# Nanobody variants against a SinR family protein

The target is a SinR family protein from Gammaproteobacteria, possibly a single domain of it: MSVYQINYDLRKQRDYSPLIERIQSYGTWCHPLKSAWIIVTDQTAVQVRDNLEAVMDGDDGLLVTRLQGEAAWYGLSNEISQWLKDNLQ

The starting nanobody, numbered sequentially along its chain: QVQLQESGGGLVQPGGSLRLSCAASGRTDSINSMSWFRQAPGKEREFVAVAFWDSGRTFYADSVQGRFTVSRDDAKNTVYLQMNSLKPEDTAVYYCAISILEDESSAQTYWGQGTQVTVSA

Predicted structure:
């Protein structure tokens, strides 16, 4: 299992429910910030990018970054904080 | 506190059909989604299909679109995978997975044990 941070820029106003549901389909996920998600998956970063870009527009931005565990945060809910503690090690 | 019971795998000829079942028990009042994954020998586990609990929406991997259908029985907390027009390439261990919300902004996955599907002449 690998942990990825997903960051995006969505550059047109439209329904992005398909992107959000594609991210949630990984099953173990956290949405700590407006345009940032964290997921846990067996997939590679390339596979994650390919899956998400399939429901994005050509002018959107997408970054998939593998995390190594060290993190610090401020201003997140208790539930998100617990999720990060459980999954980023 | 969630347990998954898979069933319905087996041996089938190309062009045939199988129906997989996955029954969830335990704490199931916060389901985000239930899904199917598969893993063929020497390959990584791949997504097959998902059913989202609140919206009712489903989606499928491109390789199974039009041949597989995911459905659910809310009274039994059960999800099904109807697999039609099976090909040798569909041979894999099929895993049920359930995503349980911790709150609106996070979820955790629980996995079934897997059931073997073999498609061969």
């Amino acid at each position: 299992m690998s942990v990825y941070q997903i960051n995006y820029d969505l550059r047109k106003q439209r329904d992005y429910s398909p992107l959000i549901e594609r991210i949630q389909s990984y099953g173990t996920w956290c949405h700590p910030l407006k345009s940032a998600w964290i997921i846990v998956t067996d997939q590679t970063a390339v596979q994650v990018r390919d899956n998400l870009e399939a429901v994005m527009d050509g002018d959107d931005g997408l970054l998939v970054t593998r995390l190594q565990g060290e993190a610090a945060w401020y201003g997140l809910s208790n539930e998100i904080s617990q999720w990060l503690k459980d999954n980023l090690q | 506190q969630v347990q998954l019971q898979e069933s319905g795998g087996g041996l089938v000829q190309p062009g045939g059909s199988l129906r997989l079942s996955c029954a969830a028990s335990g704490r199931t009042d916060s389901i985000n989604s239930m899904s199917w994954f598969r893993q063929a020998p020497g390959k990584e586990r791949e997504f097959v299909a998902v059913a989202f609990w609140d919206s009712g929406r489903t989606f499928y991997a491109d390789s199974v679109q039009g041949r597989f259908t995911v459905s659910r029985d809310d009274a039994k907390n059960t999800v099904y995978l109807q697999m039609n027009s099976l090909k040798p390439e569909d041979t894999a261990v099929y895993y049920c997975a359930i995503s349980i919300l911790e709150d609106e902004s996070s979820a955790q996955t629980y996995w079934g044990q897997g059931t073997q599907v073999t498609v061969s002449a």

All structures and binding outcomes here are predictions, with no affinity measurements behind them.

## Variant 1: F52W/S105I/T109I

The reference, meaning the best design so far, is the starting nanobody. Its F52 (CDR2) rests against target E21, Q24 and S25. In CDR3, S105 touches target I80 and shares a backbone hydrogen bond with H31, while T109 hydrogen-bonds to target G27 and T28. How would F52W/S105I/T109I change engagement with the target?

Result: It weakens predicted engagement. I105 keeps serine's contacts, but W52 loses target Q24, and I109, lacking a hydroxyl, retains only the hydrogen bond from its own backbone to T28. Either loss could contribute.

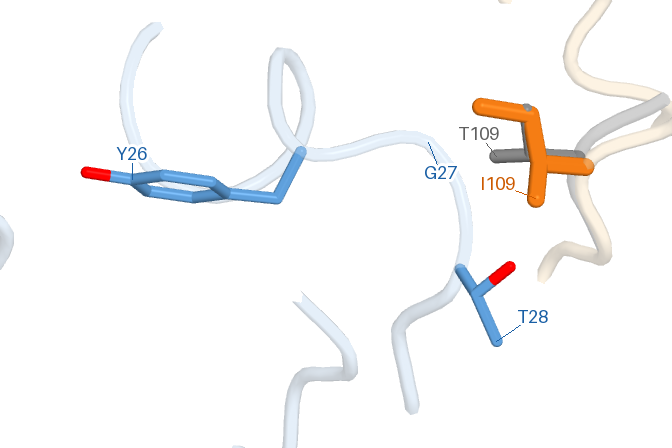
T109I beside target Y26, G27 and T28, with the old side chain gray, the new one orange and target residues blue. Dashes in these pictures mark polar contacts in a single prediction; the text counts only contacts that most of the models share.

## Variant 2: S105G

Binder S105 lies against target I80 and pairs its backbone with H31. True or false: compared with the reference, S105G changes binding very little.

Result: False; predicted binding deteriorates sharply. The variant cannot be placed reliably on the target. Glycine offers I80 no side chain and may make this stretch of CDR3 too flexible.

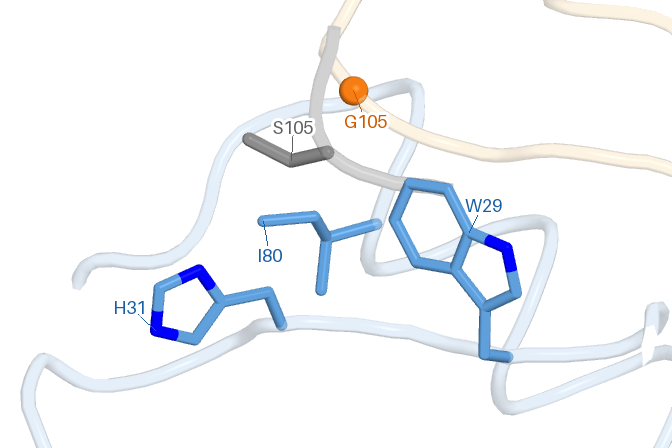
S105G laid onto the reference pose, near target W29, H31 and I80.

## Variant 3: S106D

Binder S106, in CDR3, nestles against target C30 and W83. Would S106D make the binder better?

Result: Probably not; it looks far worse, and its position on the target becomes uncertain. A carboxylate is likely costly to bury against these nonpolar side chains, especially with the target's acidic E79 nearby.

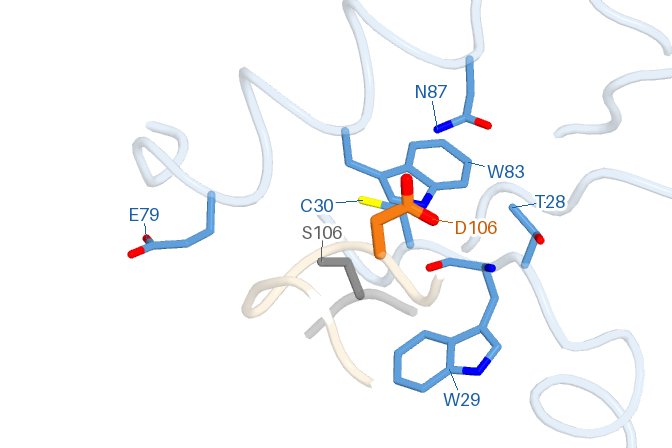
S106D laid onto the reference pose, near target C30, E79 and W83.

## Variant 4: F59L

Binder F59, in CDR2, leans on E21 in a target helix. Does F59L make this a better binder?

Result: No, the prediction is a worse one. The binder adopts a different pose, with L59 touching target S25 instead. The broad aromatic ring may seat CDR2 on the helix better than leucine does.

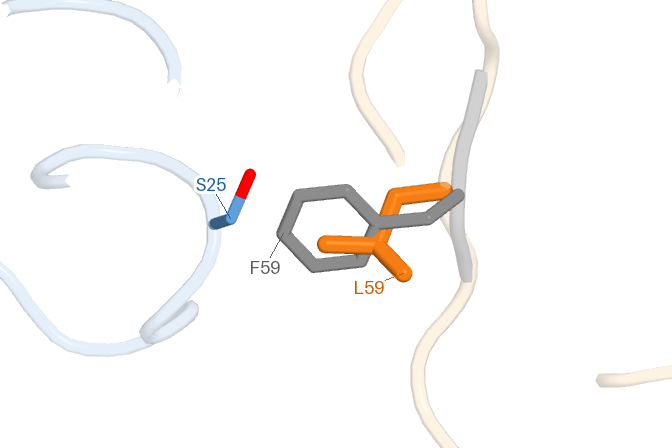
F59L near target S25, with the old binder laid onto the new pose.

## Variant 5: F52Y/E104V

Binder F52 covers target E21, Q24 and S25, while E104 in CDR3 only grazes target W29. Characterise the effect of F52Y/E104V on binding.

Result: Unfavourable: predicted binding suffers. V104 remains marginal, and Y52 keeps only target E21. The added hydroxyl may push the ring off the helix, though the two mutations are not separated.

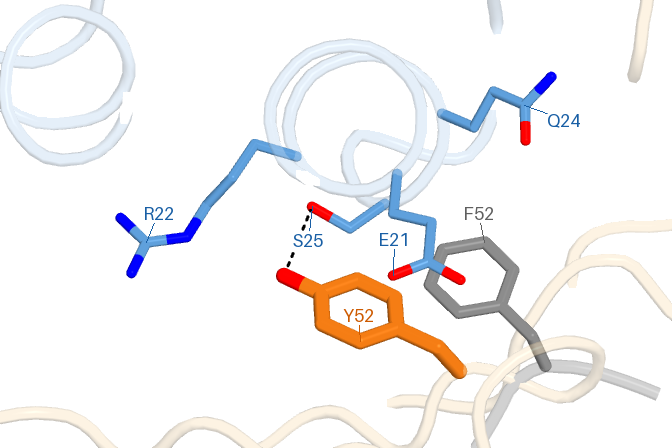
F52Y beside target E21, R22, Q24 and S25.

## Variant 6: S33M

Binder S33, in CDR1, just brushes target Q24. How does S33M affect recognition of the target?

Result: Predicted recognition suffers. M33 reaches target S25 and G27, so the new contacts do not explain the decline. A long nonpolar chain may suit this polar helix end poorly.

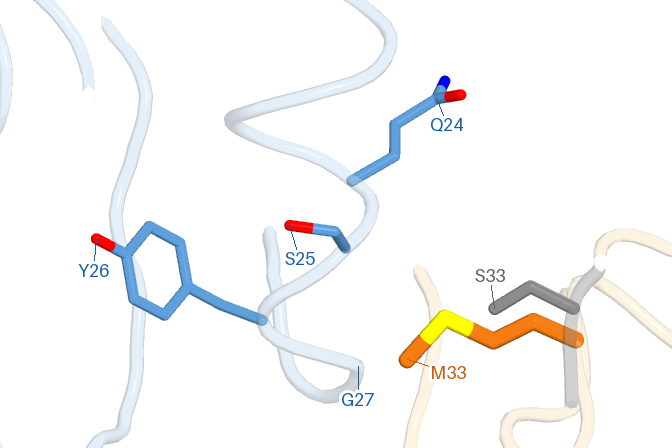
S33M beside target Q24, S25, Y26 and G27.

## Variant 7: F59V/A107G

Binder F59 touches target E21. A107, in CDR3, sits against target W29 and uses its backbone to hydrogen-bond with W29 and W83. How would F59V/A107G change engagement?

Result: It weakens modelled engagement. V59 has no lasting target contact, and G107 keeps the hydrogen bonds but no longer nestles against W29. Binder N32 gains a hydrogen bond to target W29, which apparently does not offset the lost nonpolar contact.

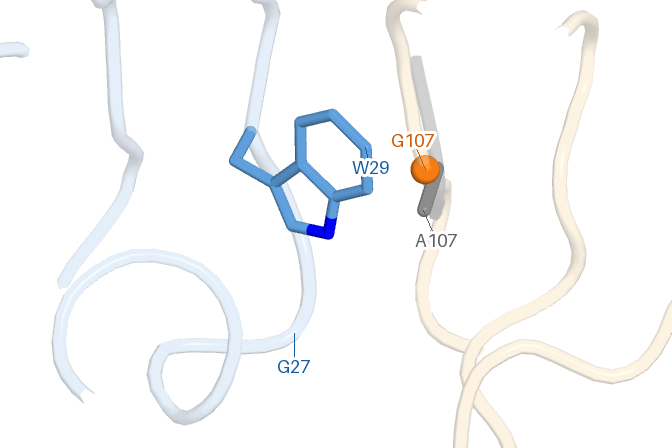
A107G beside target G27 and W29.

## Variant 8: L101Q/D103Y/E104D

In CDR3, L101 lies on target W29, D103 touches the like-charged target E79, and E104 skims W29. True or false: L101Q/D103Y/E104D changes binding very little.

Result: False; predicted binding deteriorates greatly, and no dependable pose emerges. Any relief of charge repulsion may be outweighed by tyrosine's bulk or by giving W29 a polar partner in place of leucine.

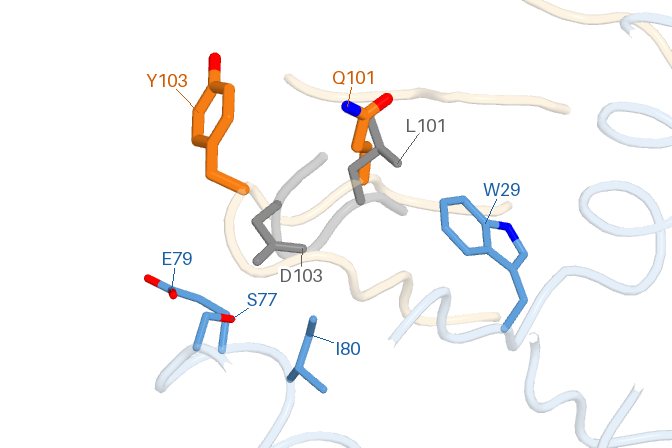
L101Q and D103Y laid onto the reference pose, near target W29, E79 and I80.

## Variant 9: F52M/S99L

Binder F52 rests on the target's E21–S25 stretch, and S99 in CDR3 sits close against target G27, hydrogen-bonding to its backbone. Would F52M/S99L make the binder better?

Result: Probably not; it looks much worse, with no trustworthy placement. Leucine cannot supply a side-chain hydrogen bond and may crowd G27, while methionine lacks the flat ring. Either could be responsible.

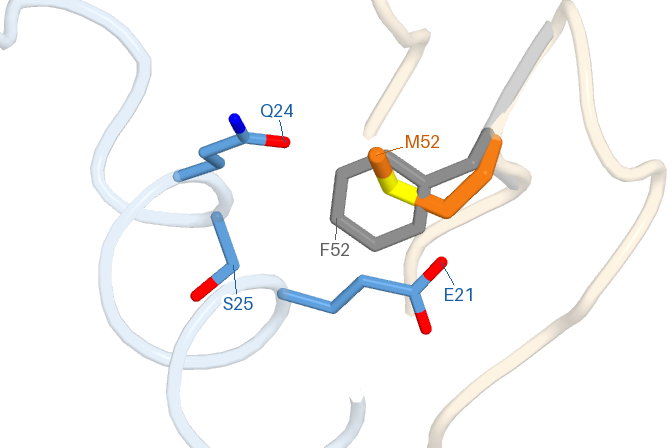
F52M laid onto the reference pose, near target E21, Q24 and S25.

## Variant 10: E104D/S105G

Binder E104 lies at the fringe of target W29, and S105 meets target H31 and I80. Does E104D/S105G make this a better binder?

Result: No, a far worse one in the prediction, with an uncertain pose. S105G does this alone in variant 2, so it probably suffices here, and shortening the neighbouring acid brings no rescue.

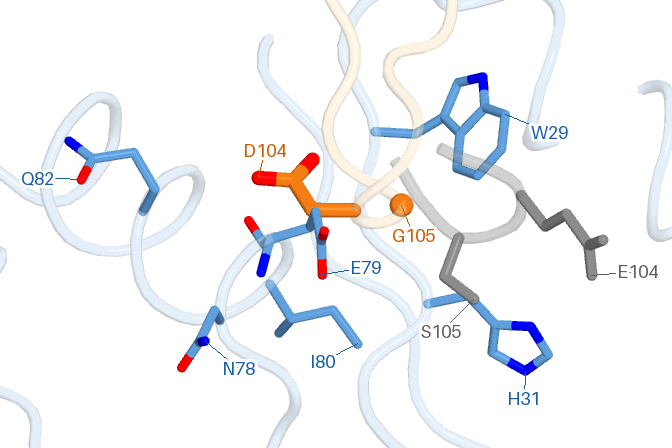
S105G and E104D laid onto the reference pose, near target W29, H31, E79 and I80.

## Variant 11: S105V

Binder S105 meets target I80 and forms a backbone hydrogen bond with H31. Characterise the effect of S105V on binding.

Result: Neutral: predicted binding is about the same. V105 preserves both interactions. Set beside S105G, this suggests that having a side chain matters here but the hydroxyl is dispensable.

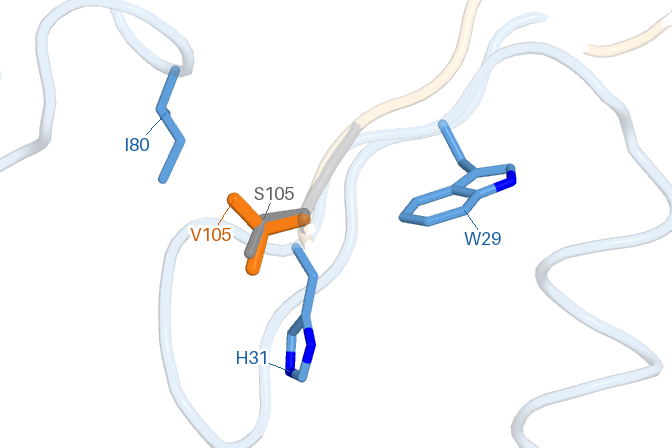
S105V beside target W29, H31 and I80.

## Variant 12: A107S/Q108A

Binder A107 contacts target W29 and W83, and its neighbour Q108 rests on W83. What does A107S/Q108A do to recognition of the target?

Result: Recognition is expected to suffer. S107 keeps alanine's contacts, but A108 leaves W83 and only brushes target G27 and T28. Binder E44 also comes near the like-charged target D42. These changes, or a polar hydroxyl against W29, could each contribute.

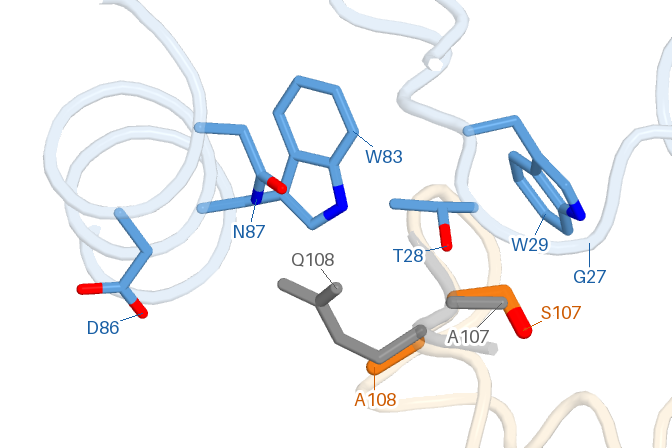
A107S and Q108A near target G27, T28, W29 and W83.

## Variant 13: S33A/S99N/D103W

Binder S33 grazes target Q24, S99 hydrogen-bonds to the target backbone at G27, and D103 adjoins target E79. How would S33A/S99N/D103W change engagement?

Result: It greatly weakens predicted engagement, leaving the pose unresolved. As in variants 8 and 9, a larger residue occupies position 103 or 99. Crowding is plausible, but neither position is tested alone.

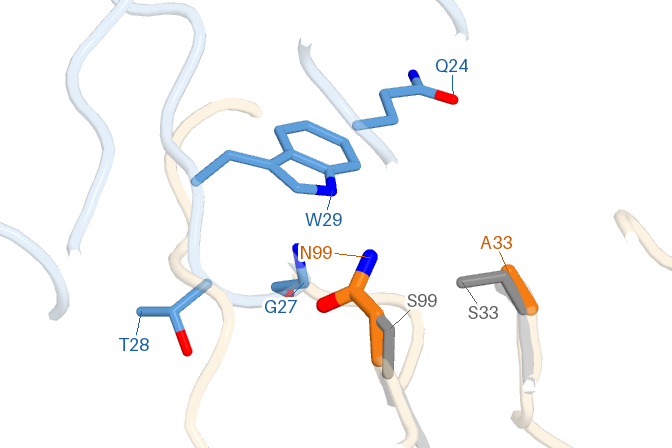
S99N and S33A laid onto the reference pose, near target Q24, G27, T28 and W29.

## Variant 14: S106A

Binder S106 is tucked against target C30 and W83. True or false: S106A changes binding very little.

Result: False; predicted binding improves, and this variant becomes the reference. A106 touches the same two residues. Removing the hydroxyl probably lowers the cost of burial in a nonpolar spot, which also fits the outcome with aspartate.

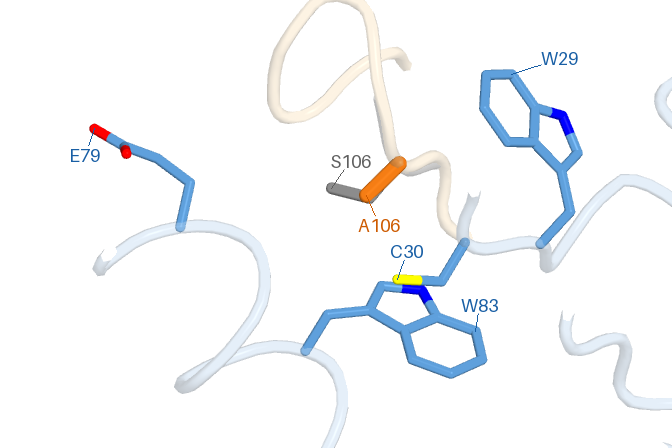
S106A beside target W29, C30, E79 and W83.

## Variant 15: S105N/Q108K/T109R

In the reference, now carrying S106A, S105 meets target H31 and I80, Q108 hydrogen-bonds to target N87, and T109 hydrogen-bonds to target G27 and T28. Would S105N/Q108K/T109R make the binder better?

Result: Probably, yes, and all three mutations are carried forward. N105 keeps serine's interactions and lies more fully against target H31, while K108 gives up N87 and makes only glancing contacts. R109 retains its backbone bond to target T28 and reaches the backbone of S25 and Y26. Binder N32 also gains a hydrogen bond to target Q24.

Arginine suits the exposed carbonyls at a helix end and may contribute, but no mutation can be credited alone.

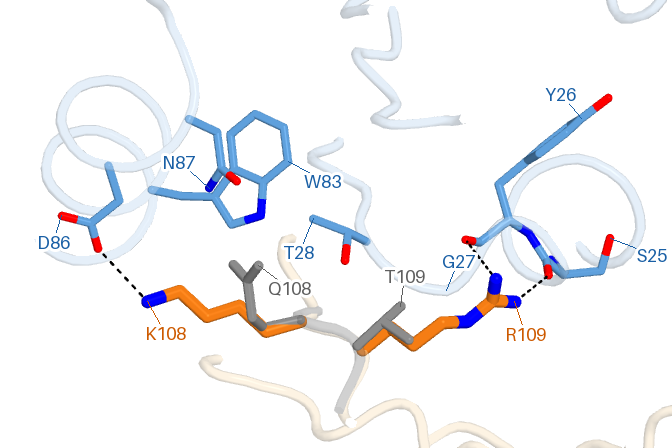
T109R and Q108K near target S25, Y26, G27, T28 and N87.

## Variant 16: N32D/R57S/R109T

Binder N32, in CDR1, hydrogen-bonds to target Q24 and W29 and lies against W29. R57, in CDR2, forms a salt bridge with target E21, and R109 bonds to the target backbone at S25 and Y26. Does N32D/R57S/R109T make this a better binder?

Result: No, it is predicted to be a worse one. D32 keeps only the hydrogen bond to target W29, S57 trades the salt bridge for a hydrogen bond, and T109 returns to G27 and T28. Losing two arginines while adding an acid probably suits this surface poorly.

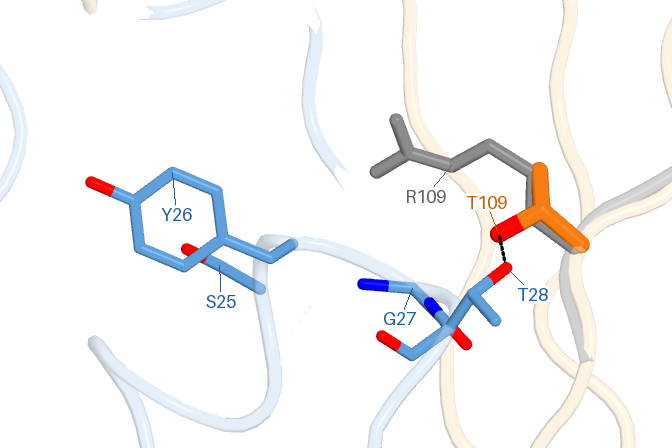
R109T beside target S25, Y26, G27 and T28.

## Variant 17: S30G/S33N

In the reference, neither S30 nor S33 of CDR1 touches the target consistently. Characterise the effect of S30G/S33N on binding.

Result: Favourable: predicted binding improves, and both mutations join the reference. G30 stays out of contact, while N33 hydrogen-bonds to the backbone of target Q24. Binder N32 loses its hold on target Q24 and W29. An amide may suit this helix end better than the methionine of variant 6, though glycine could also help by letting CDR1 adjust.

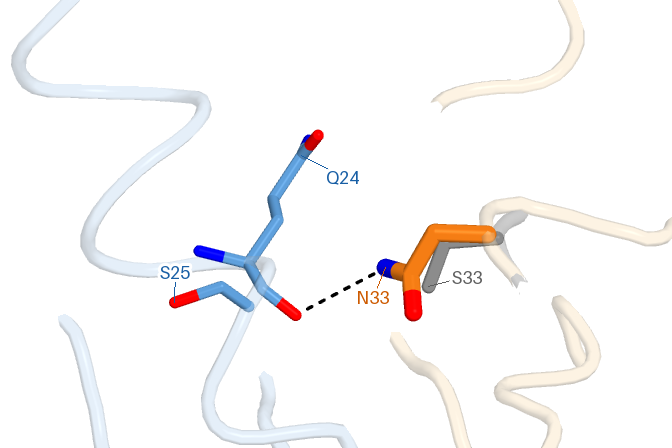
S33N beside target Q24 and S25.

## Variant 18: N32Y

Binder N32 now only skims target Q24 and W29. How does N32Y affect recognition of the target?

Result: Predicted recognition suffers severely. Y32 lies against both residues and hydrogen-bonds to W29 and the Q24 backbone, so the contacts do not account for the outcome. Fitting the large ring may strain CDR1.

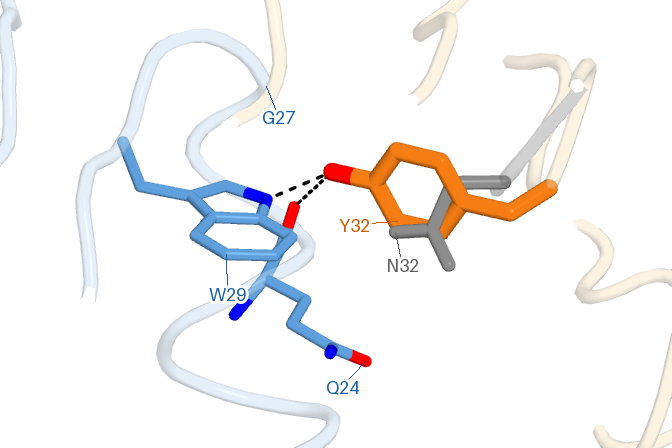
N32Y beside target Q24, G27 and W29.

## Variant 19: N33V/F52L/N105G

Binder N33 bonds to the target backbone at Q24, F52 covers target E21, Q24 and S25, and N105 lies against target H31 and I80. How would N33V/F52L/N105G change engagement?

Result: It weakens predicted engagement by a wide margin. V33 loses the hydrogen bond, L52 keeps only target E21, and G105 keeps only its backbone bond to H31. Binder R109 also loses its bond to target S25. New contacts from binder N32 to target W29 and binder V50 to target S25 apparently cannot compensate.

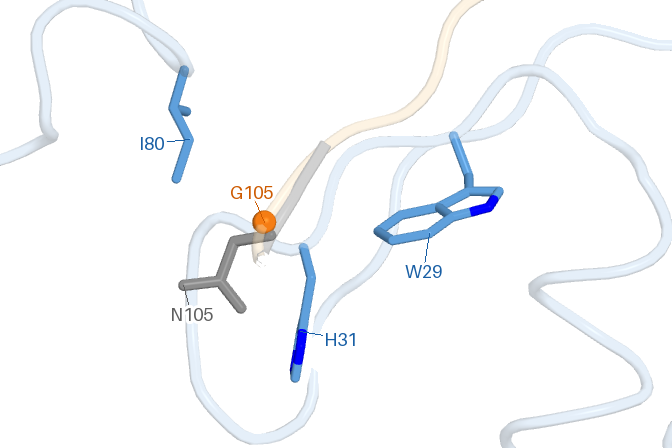
N105G beside target W29, H31 and I80.

## The final design

Variant 17 is the best overall. It carries S30G/S33N/S105N/S106A/Q108K/T109R, has a confidently modelled interface, and is predicted to bind far better than the starting nanobody.

Its sequence: QVQLQESGGGLVQPGGSLRLSCAASGRTDGINNMSWFRQAPGKEREFVAVAFWDSGRTFYADSVQGRFTVSRDDAKNTVYLQMNSLKPEDTAVYYCAISILEDENAAKRYWGQGTQVTVSA

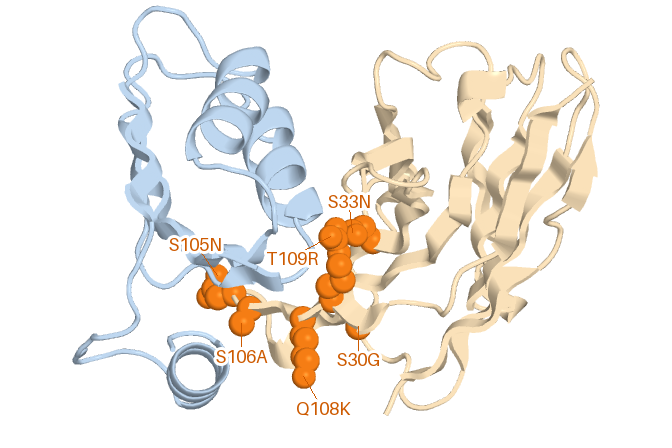
The final complex, with the target pale blue, the binder pale orange and side chains that differ from the start as orange spheres.

## What this target wants

The predictions favour a CDR3 that runs along the target's T28–H31 edge, held by backbone hydrogen bonds from binder positions 105, 107 and 109. Position 105 needs a side chain against target I80, with serine, valine and asparagine all serving. Position 106 prefers small, nonpolar alanine against target C30 and W83. Binder A107 and L101 supply nonpolar contact with target W29.

Around the end of the target's E21–Y26 helix, the predictions favour hydrogen-bond donors to the backbone: binder N33, R109 and the compact S99. Along that helix, they favour phenylalanine at binder positions 52 and 59, with S55 and R57 pairing with target E21.

They disfavour glycine at binder position 105, aspartate at 106, leucine at 59, methionine at 33 and tyrosine at 32, each tested alone. Replacing F52 or enlarging S99 or D103 also looks risky, though that evidence comes only from combined mutations. Extra contacts alone do not ensure better predicted binding.